Editing a minibinder against a Heliobacteriaceae thioredoxin family protein

The target was a thioredoxin family protein from Heliobacteriaceae, possibly a single domain of it.

Target sequence: MDLLRSSSFDKVIANHDVYVVKFYTNWCPDCIRTEKGFRELASAYGDKARFGTVDAEEAASLAQNHGVRGIPTVIVFRQGKEIKRLLSKDAKTKEQIDDFLQQVLI

Starting minibinder, 91 residues: GLRNIETAEELLAFLEETRRRVRRIAGKSLRGFRAAANAHREAYLNVFDFLDRNAGSGLSKRDVRRIEKVAHDIYREVKRANHRFFSLRLD

Structure prediction before any mutation:
Amino acid sequence: MDLLRSSSFDKVIANHDVYVVKFYTNWCPDCIRTEKGFRELASAYGDKARFGTVDAEEAASLAQNHGVRGIPTVIVFRQGKEIKRLLSKDAKTKEQIDDFLQQVLI
Amino acid sequence: GLRNIETAEELLAFLEETRRRVRRIAGKSLRGFRAAANAHREAYLNVFDFLDRNAGSGLSKRDVRRIEKVAHDIYREVKRANHRFFSLRLD
Repeated sequence: MDLLRSSSFDKVIANHDVYVVKFYTNWCPDCIRTEKGFRELASAYGDKARFGTVDAEEAASLAQNHGVRGIPTVIVFRQGKEIKRLLSKDAKTKEQIDDFLQQVLI
Repeated sequence: GLRNIETAEELLAFLEETRRRVRRIAGKSLRGFRAAANAHREAYLNVFDFLDRNAGSGLSKRDVRRIEKVAHDIYREVKRANHRFFSLRLD
């Protein structure tokens, strides 16, 4: 699972058919709660997508450019273009993120 | 990291000490905020670990409420400080 930076984000996203990104901060409780679960999902869906994370405090301009207002936010890209996102109000548990990934990736 | 916390009272003592520290440093400087954010992260990791280990085993609703209250107080302090420093750092 990749740690994405502003300088490489667009290139990394474009180099994969399907890419899943979680925007987070290291102090957001919902981000902390879902951290392990997101790693498990990255493994479980590894044959369907590449996974990465963006620290929204370190890469604030990147988060802003993608319209990320709440954390965590999970965004799915296909061939470098955003196709769907899961907003922070619906991304509080591994199960919620898994349900979203099933709908988008399967 | 995870600490070796075995009882609700040990966890509460750790959280209360963390809350005092965060209140002292979170709003003082960007360095203070980063230290507070890290302390807050450590606090929540230990809360989630403790509650998982003790799920279904003798943990009183009162203790859970106390733990969650102190943890939430720490979160509020860090969030307030973030709004102060995050805005200054978004250019």

The site lay around target W27, a loop residue, and included N26, P29, I32, R33, E35 and E57. The starting binder met it with its second and third helices. All structures and binding outcomes described here were computed, not measured. Each variant was made from the parent sequence, meaning the best design up to that point, and compared with it.

1. L88→Y changed a binder loop residue that had no steady contact with the target. The variant came out ahead in the prediction and became the parent sequence. The tyrosine lay against target A63, Q64, V68 and R69 and hydrogen-bonded to the V68 backbone. Its ring and hydroxyl probably gave the loop a new anchor, although contacts around target N26 and W27 also shifted.

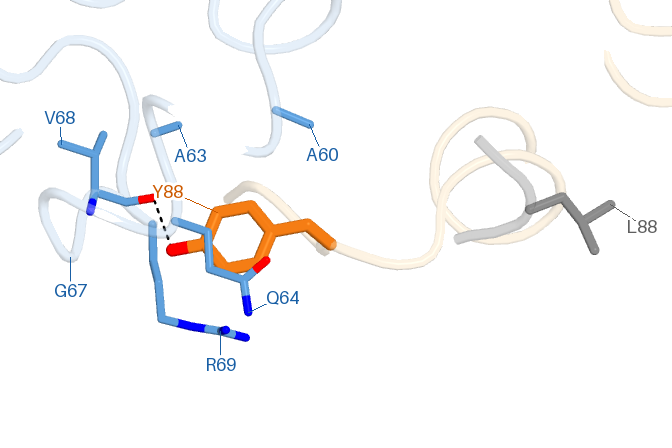
L88→Y near target A63, Q64, V68 and R69, with the old binder laid onto the new pose, the old side chain gray, the new one orange and target residues blue. These views use one predicted model apiece and draw its polar contacts as dashes; the text goes by what most predictions agree on, which may be fewer bonds.

2. R41→L/N82→E altered both contacting helices. Binder R41 had touched target N26 and I32 and formed a salt bridge with E35, while binder N82 had touched target W27 and hydrogen-bonded to E57. Predicted binding was far weaker, and the binder could not be placed with confidence. Leucine cannot form the salt bridge, and glutamate may have repelled target E57, but neither edit was tested alone.

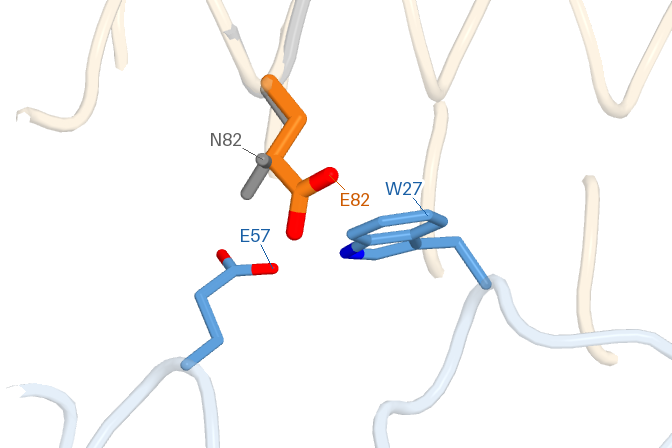
N82→E beside target W27 and E57, with the variant laid onto the earlier design's pose.

3. Y75→A/F86→L replaced two aromatic binder residues: Y75 in helix 3, which rested on target W27 and P29, and loop residue F86, which touched target E57. The modelled interface deteriorated sharply. L86 still reached target E57, but A75 only grazed P29 and no longer met W27. The missing ring at position 75 seemed the likelier cause, though this pair alone could not establish that.

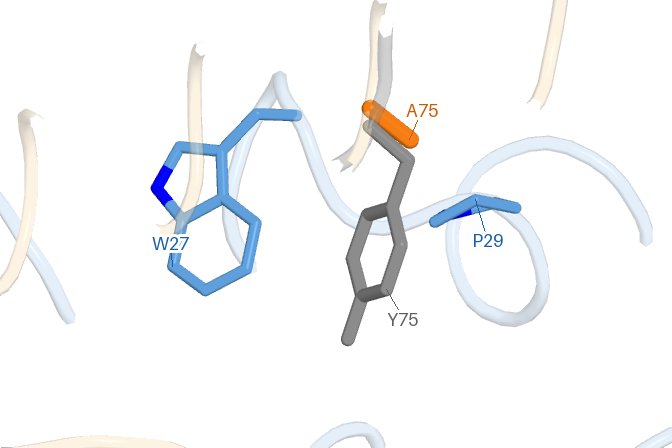
Y75→A beside target W27 and P29.

4. A37→Y put a large ring in binder helix 2, where alanine had sat against target W27. The variant was predicted to bind far worse and yielded no reliable pose. The space beside the tryptophan probably had room for a methyl group but not for tyrosine.

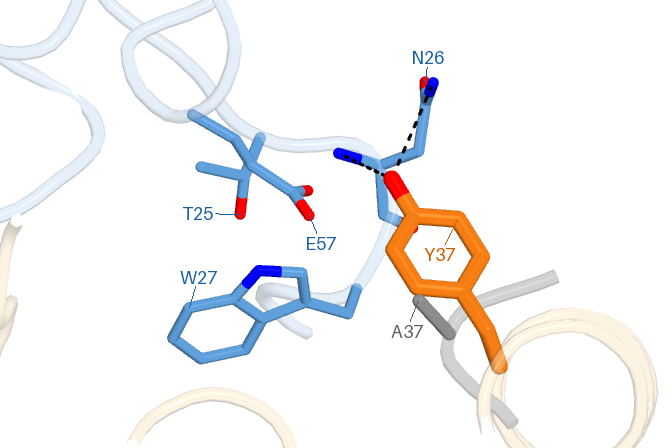
A37→Y among target T25, N26, W27 and E57.

5. F86→L was made by itself, at the binder loop position touching target E57. The prediction was essentially unchanged, and leucine kept that contact. Because this variant shared its parent sequence with variant 3, it pointed to Y75→A as the source of that large loss.

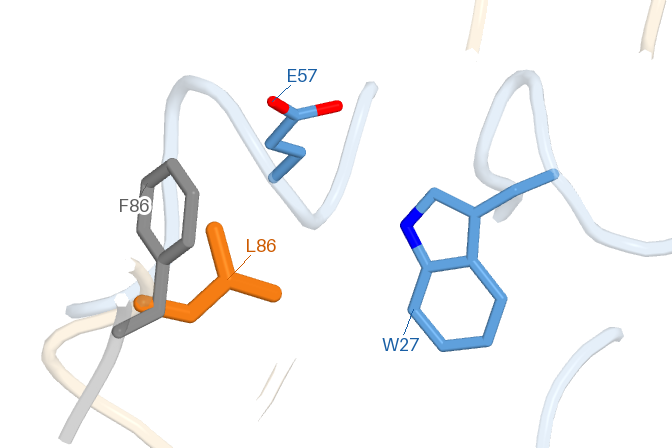
F86→L near target W27 and E57.

6. F33→Y/R89→K made two conservative changes in the binder. F33 in helix 2 had contacted target W27 and E57, while loop residue R89 had only brushed target R69. The modelled interface improved, and both edits were carried forward. Y33 hydrogen-bonded to target W27 and E57, whereas K89 remained marginal. The added hydroxyl, which can both donate and accept a hydrogen bond, was a plausible explanation, but the edits were not separated.

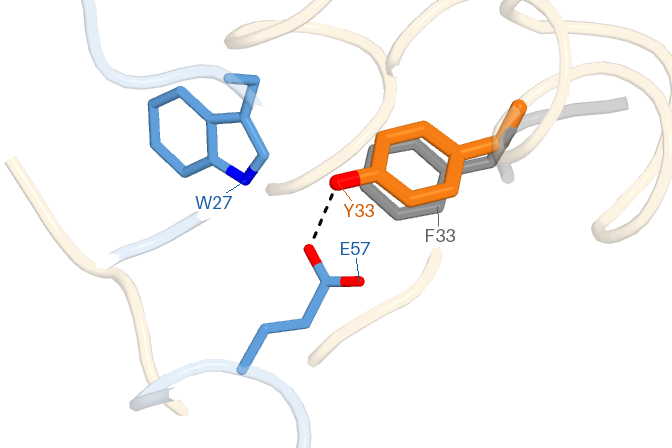
F33→Y beside target W27 and E57.

7. K89→Q/L90→H changed neighbours in the binder loop. K89 had grazed target R69, and L90 had nestled among target W27, A56, R69 and I71. This variant came out far behind in the prediction. Q89 made a backbone hydrogen bond with target R69, but H90 touched target C28 in place of leucine's partners, and binder Y88 lost its bond to target V68. Putting a polar ring in a hydrophobic spot may have rearranged the loop, though the glutamine could also have contributed.

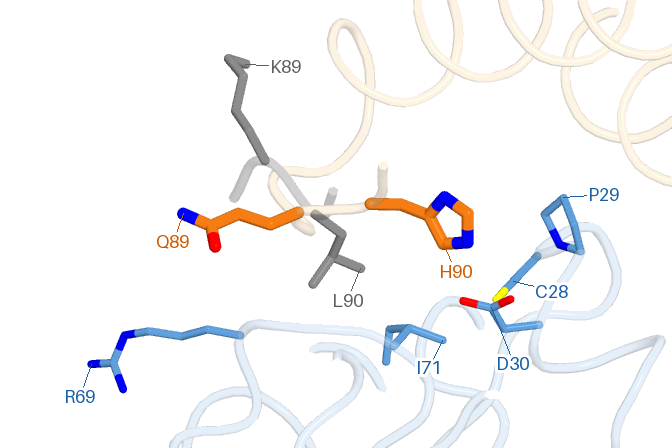
K89→Q/L90→H near target C28, R69 and I71, with the old binder laid onto the new pose.

8. R41→T/Y75→V shortened two binder side chains. R41 had touched target I32 and paired with E35, and Y75 had covered target W27 and P29. Predicted binding was much weaker. T41 kept contact with target I32 and hydrogen-bonded to the N26 backbone, but the salt bridge was gone, and V75 reached only target P29. The lost charge pair, the lost tryptophan contact or both could have been responsible.

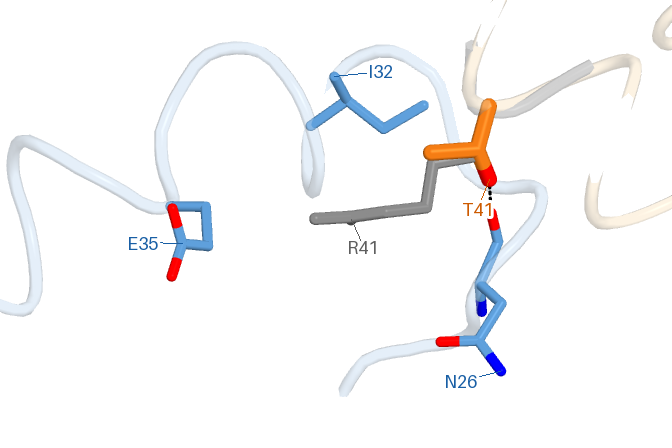
R41→T near target N26, I32 and E35.

9. Y88→Q exchanged the binder tyrosine that lay along target A63, Q64, V68 and R69 and bonded to the V68 backbone. The variant was predicted to bind worse. Glutamine made only glancing contact with target A60, Q64 and V68, suggesting that a flexible polar side chain could not stand in for the ring and its hydroxyl.

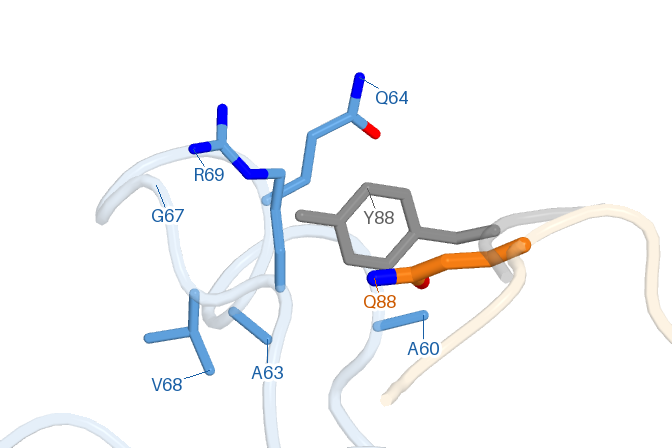
Y88→Q near target A60, Q64 and V68.

10. Y88→M replaced the same binder tyrosine, on the same target patch, with a flexible hydrophobic residue. It came out behind in the prediction. Methionine settled against target A60, A63 and Q64, but the contacts with V68 and R69 disappeared, including the backbone hydrogen bond. Hydrophobic contact alone apparently did not make up for them.

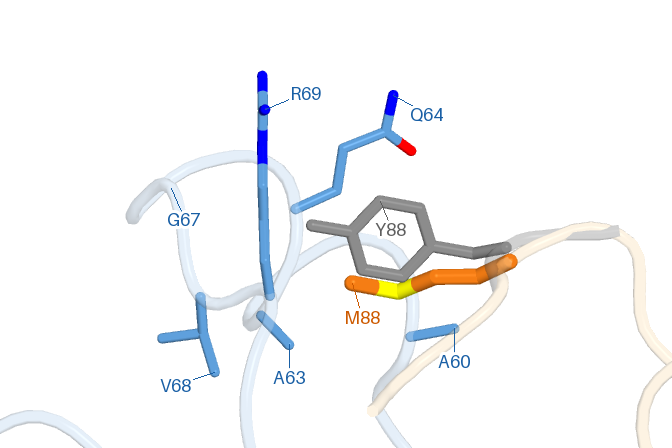
Y88→M near target A60, A63, Q64 and V68.

11. Y75→R/Y88→K put positive charges in place of the binder tyrosines that met target W27 and P29 and the patch around target V68, respectively. The modelled interface deteriorated greatly. R75 touched only target P29, K88 found no steady partner, and binder D91 lost its backbone hydrogen bond to target I71. Flexible charged side chains probably suited these surfaces less well than flat rings, though each edit's share was unknown.

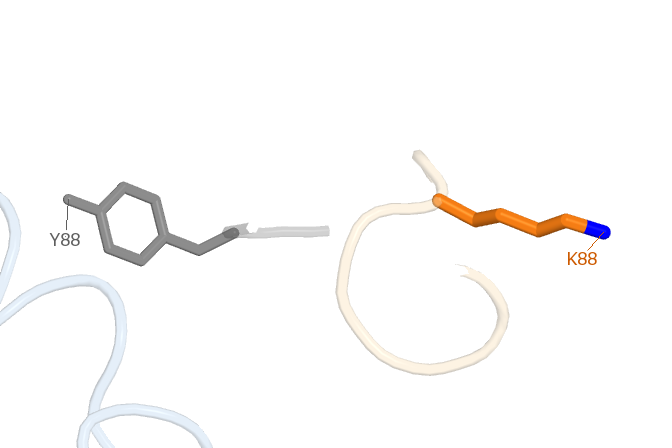
Y88→K, with the old binder laid onto the new pose and no target residue close enough to be drawn.

12. F86→H placed a smaller, polar ring where the binder's phenylalanine touched target E57. The variant finished about level with the parent sequence in the prediction and was not kept. Histidine maintained the contact, as leucine had, so this position appeared tolerant.

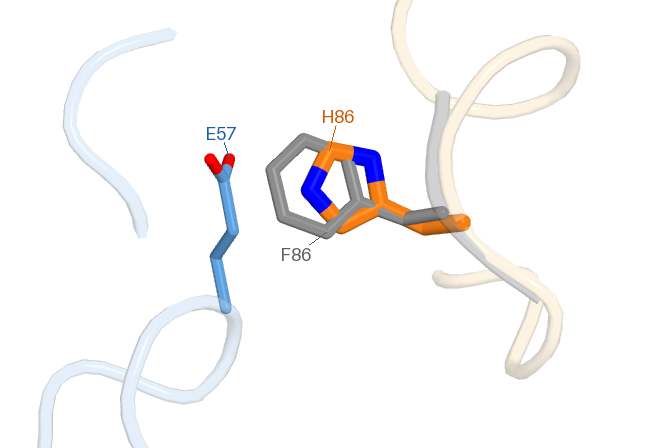
F86→H beside target E57.

13. H40→V/V78→I edited binder helices 2 and 3. H40 had touched target W27 and P29 and hydrogen-bonded to the W27 backbone, and V78 had also contacted that tryptophan. Predicted binding was stronger, and this variant became the parent sequence. V40 and I78 both lay against target W27, while binder N38 and R41 regained contact with target N26. A better hydrophobic fit around the tryptophan may have outweighed the lost histidine bond, but neither edit could be credited alone.

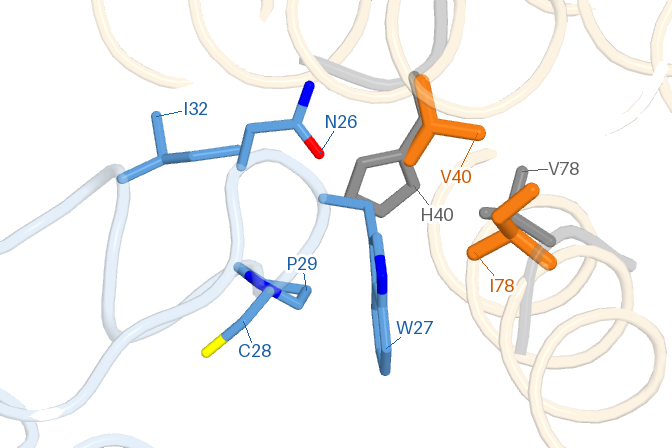
H40→V/V78→I near target N26, W27 and P29.

14. H72→R/Y88→L combined an edit in binder helix 3, where H72 had no steady target contact, with a return to leucine at the tyrosine bonded to target V68. The variant was predicted to bind worse. R72 found no partner either, and L88 only skimmed the patch. Binder K89 and D91 also lost backbone hydrogen bonds to target R69 and I71, respectively, suggesting a less firmly seated loop in this combination.

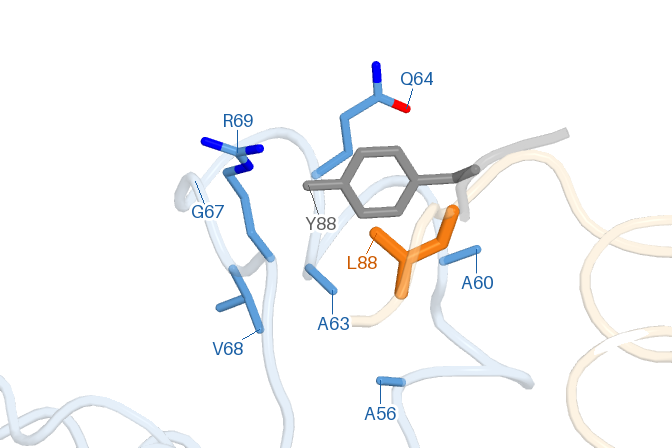
Y88→L near target A56, A60, A63, Q64 and V68.

15. N82→H/Y88→L paired that same replacement of the loop tyrosine with an edit to binder N82, which touched target W27 and hydrogen-bonded to E57. Predicted binding stayed about the same, and the parent sequence was retained. H82 preserved asparagine's interactions and also leaned on target E57, while L88 now sat against target A56, A63 and Q64. The histidine or the better-seated leucine may have offset the missing tyrosine, so the cost of Y88→L appeared to depend on context.

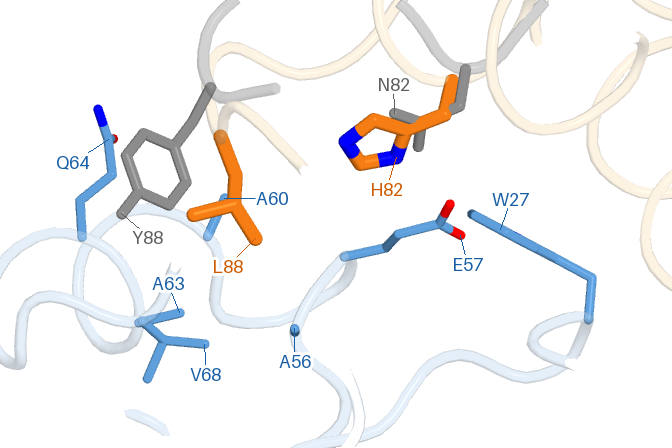
N82→H/Y88→L near target W27, A56, E57, A63 and Q64.

16. F48→D/F86→Y changed two binder phenylalanines. F48 in helix 2 had spanned target P29, I32 and R33, and F86 had touched target E57. The modelled interface deteriorated. D48 formed a salt bridge with target R33 but gave up P29 and I32, while Y86 still met target E57. Since position 86 had tolerated other edits, the likelier explanation was that the new charge pair did not repay the lost hydrophobic contact.

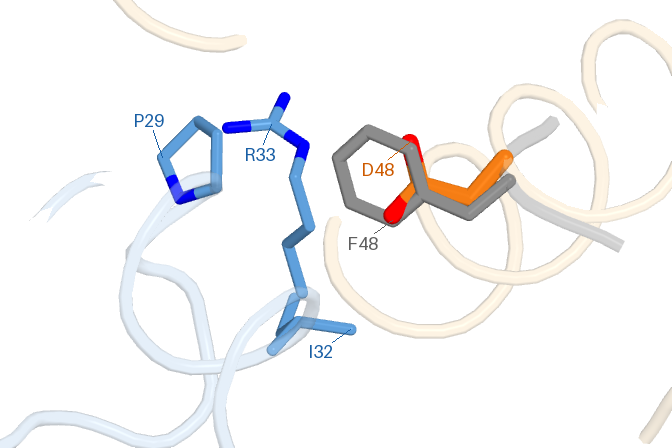
F48→D beside target P29, I32 and R33.

17. Y75→H put a smaller ring where the binder's tyrosine rested on target W27 and P29. The prediction showed little change, and the edit was not carried forward. Histidine kept both partners, whereas alanine, valine and arginine had each lost target W27. This suggested that a flat aromatic ring mattered more here than the tyrosine hydroxyl.

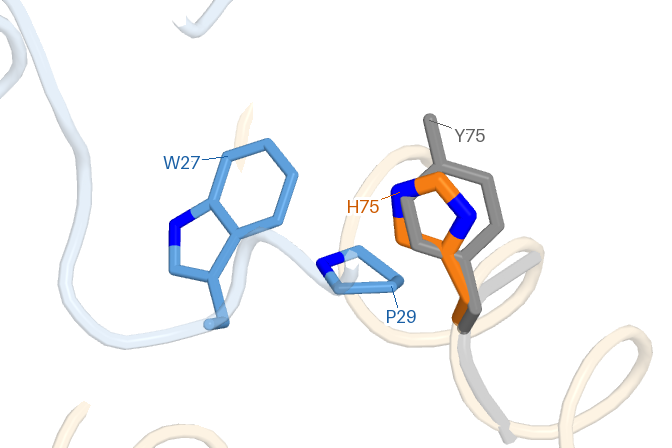
Y75→H beside target W27 and P29.

The best design overall was variant 13, which carried F33→Y/H40→V/V78→I/L88→Y/R89→K. It was predicted to bind far better than the starting design, and its interface was modelled with confidence.

Final sequence: GLRNIETAEELLAFLEETRRRVRRIAGKSLRGYRAAANAVREAYLNVFDFLDRNAGSGLSKRDVRRIEKVAHDIYREIKRANHRFFSYKLD

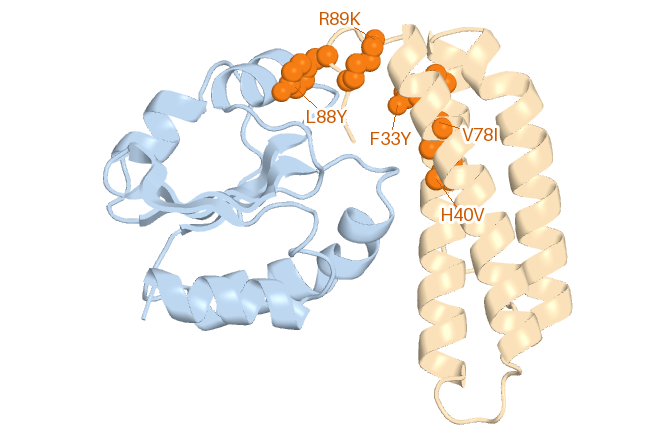
The whole final complex, with the target pale blue, the binder pale orange and the side chains that differ from the start shown as orange spheres.

The predictions favored a binder that closely surrounded target W27, with a small alanine at position 37, the hydrophobic pair V40 and I78, and tyrosine or histidine at 75. Hydrogen bonds bordered this core: binder Y33 reached target W27 and E57, asparagine or histidine at 82 reached target E57, and binder N38 reached target N26. Further along helix 2, the favored design covered target I32 with the large nonpolar surfaces of Y44, L45 and F48, and kept R41 paired with target E35.

In the binder's terminal loop, the predictions favored tyrosine at 88 against the target V68 patch and leucine at 90 against target A56, R69 and I71, with backbone hydrogen bonds from K89 and D91 alongside. Position 86 accepted phenylalanine, leucine or histidine. The predictions argued against a bulky residue at 37, losing the ring at 75 and, in most contexts, replacing Y88. On the less direct evidence of paired edits, they also argued against removing R41, placing an acid at 48 or 82, and putting histidine at 90.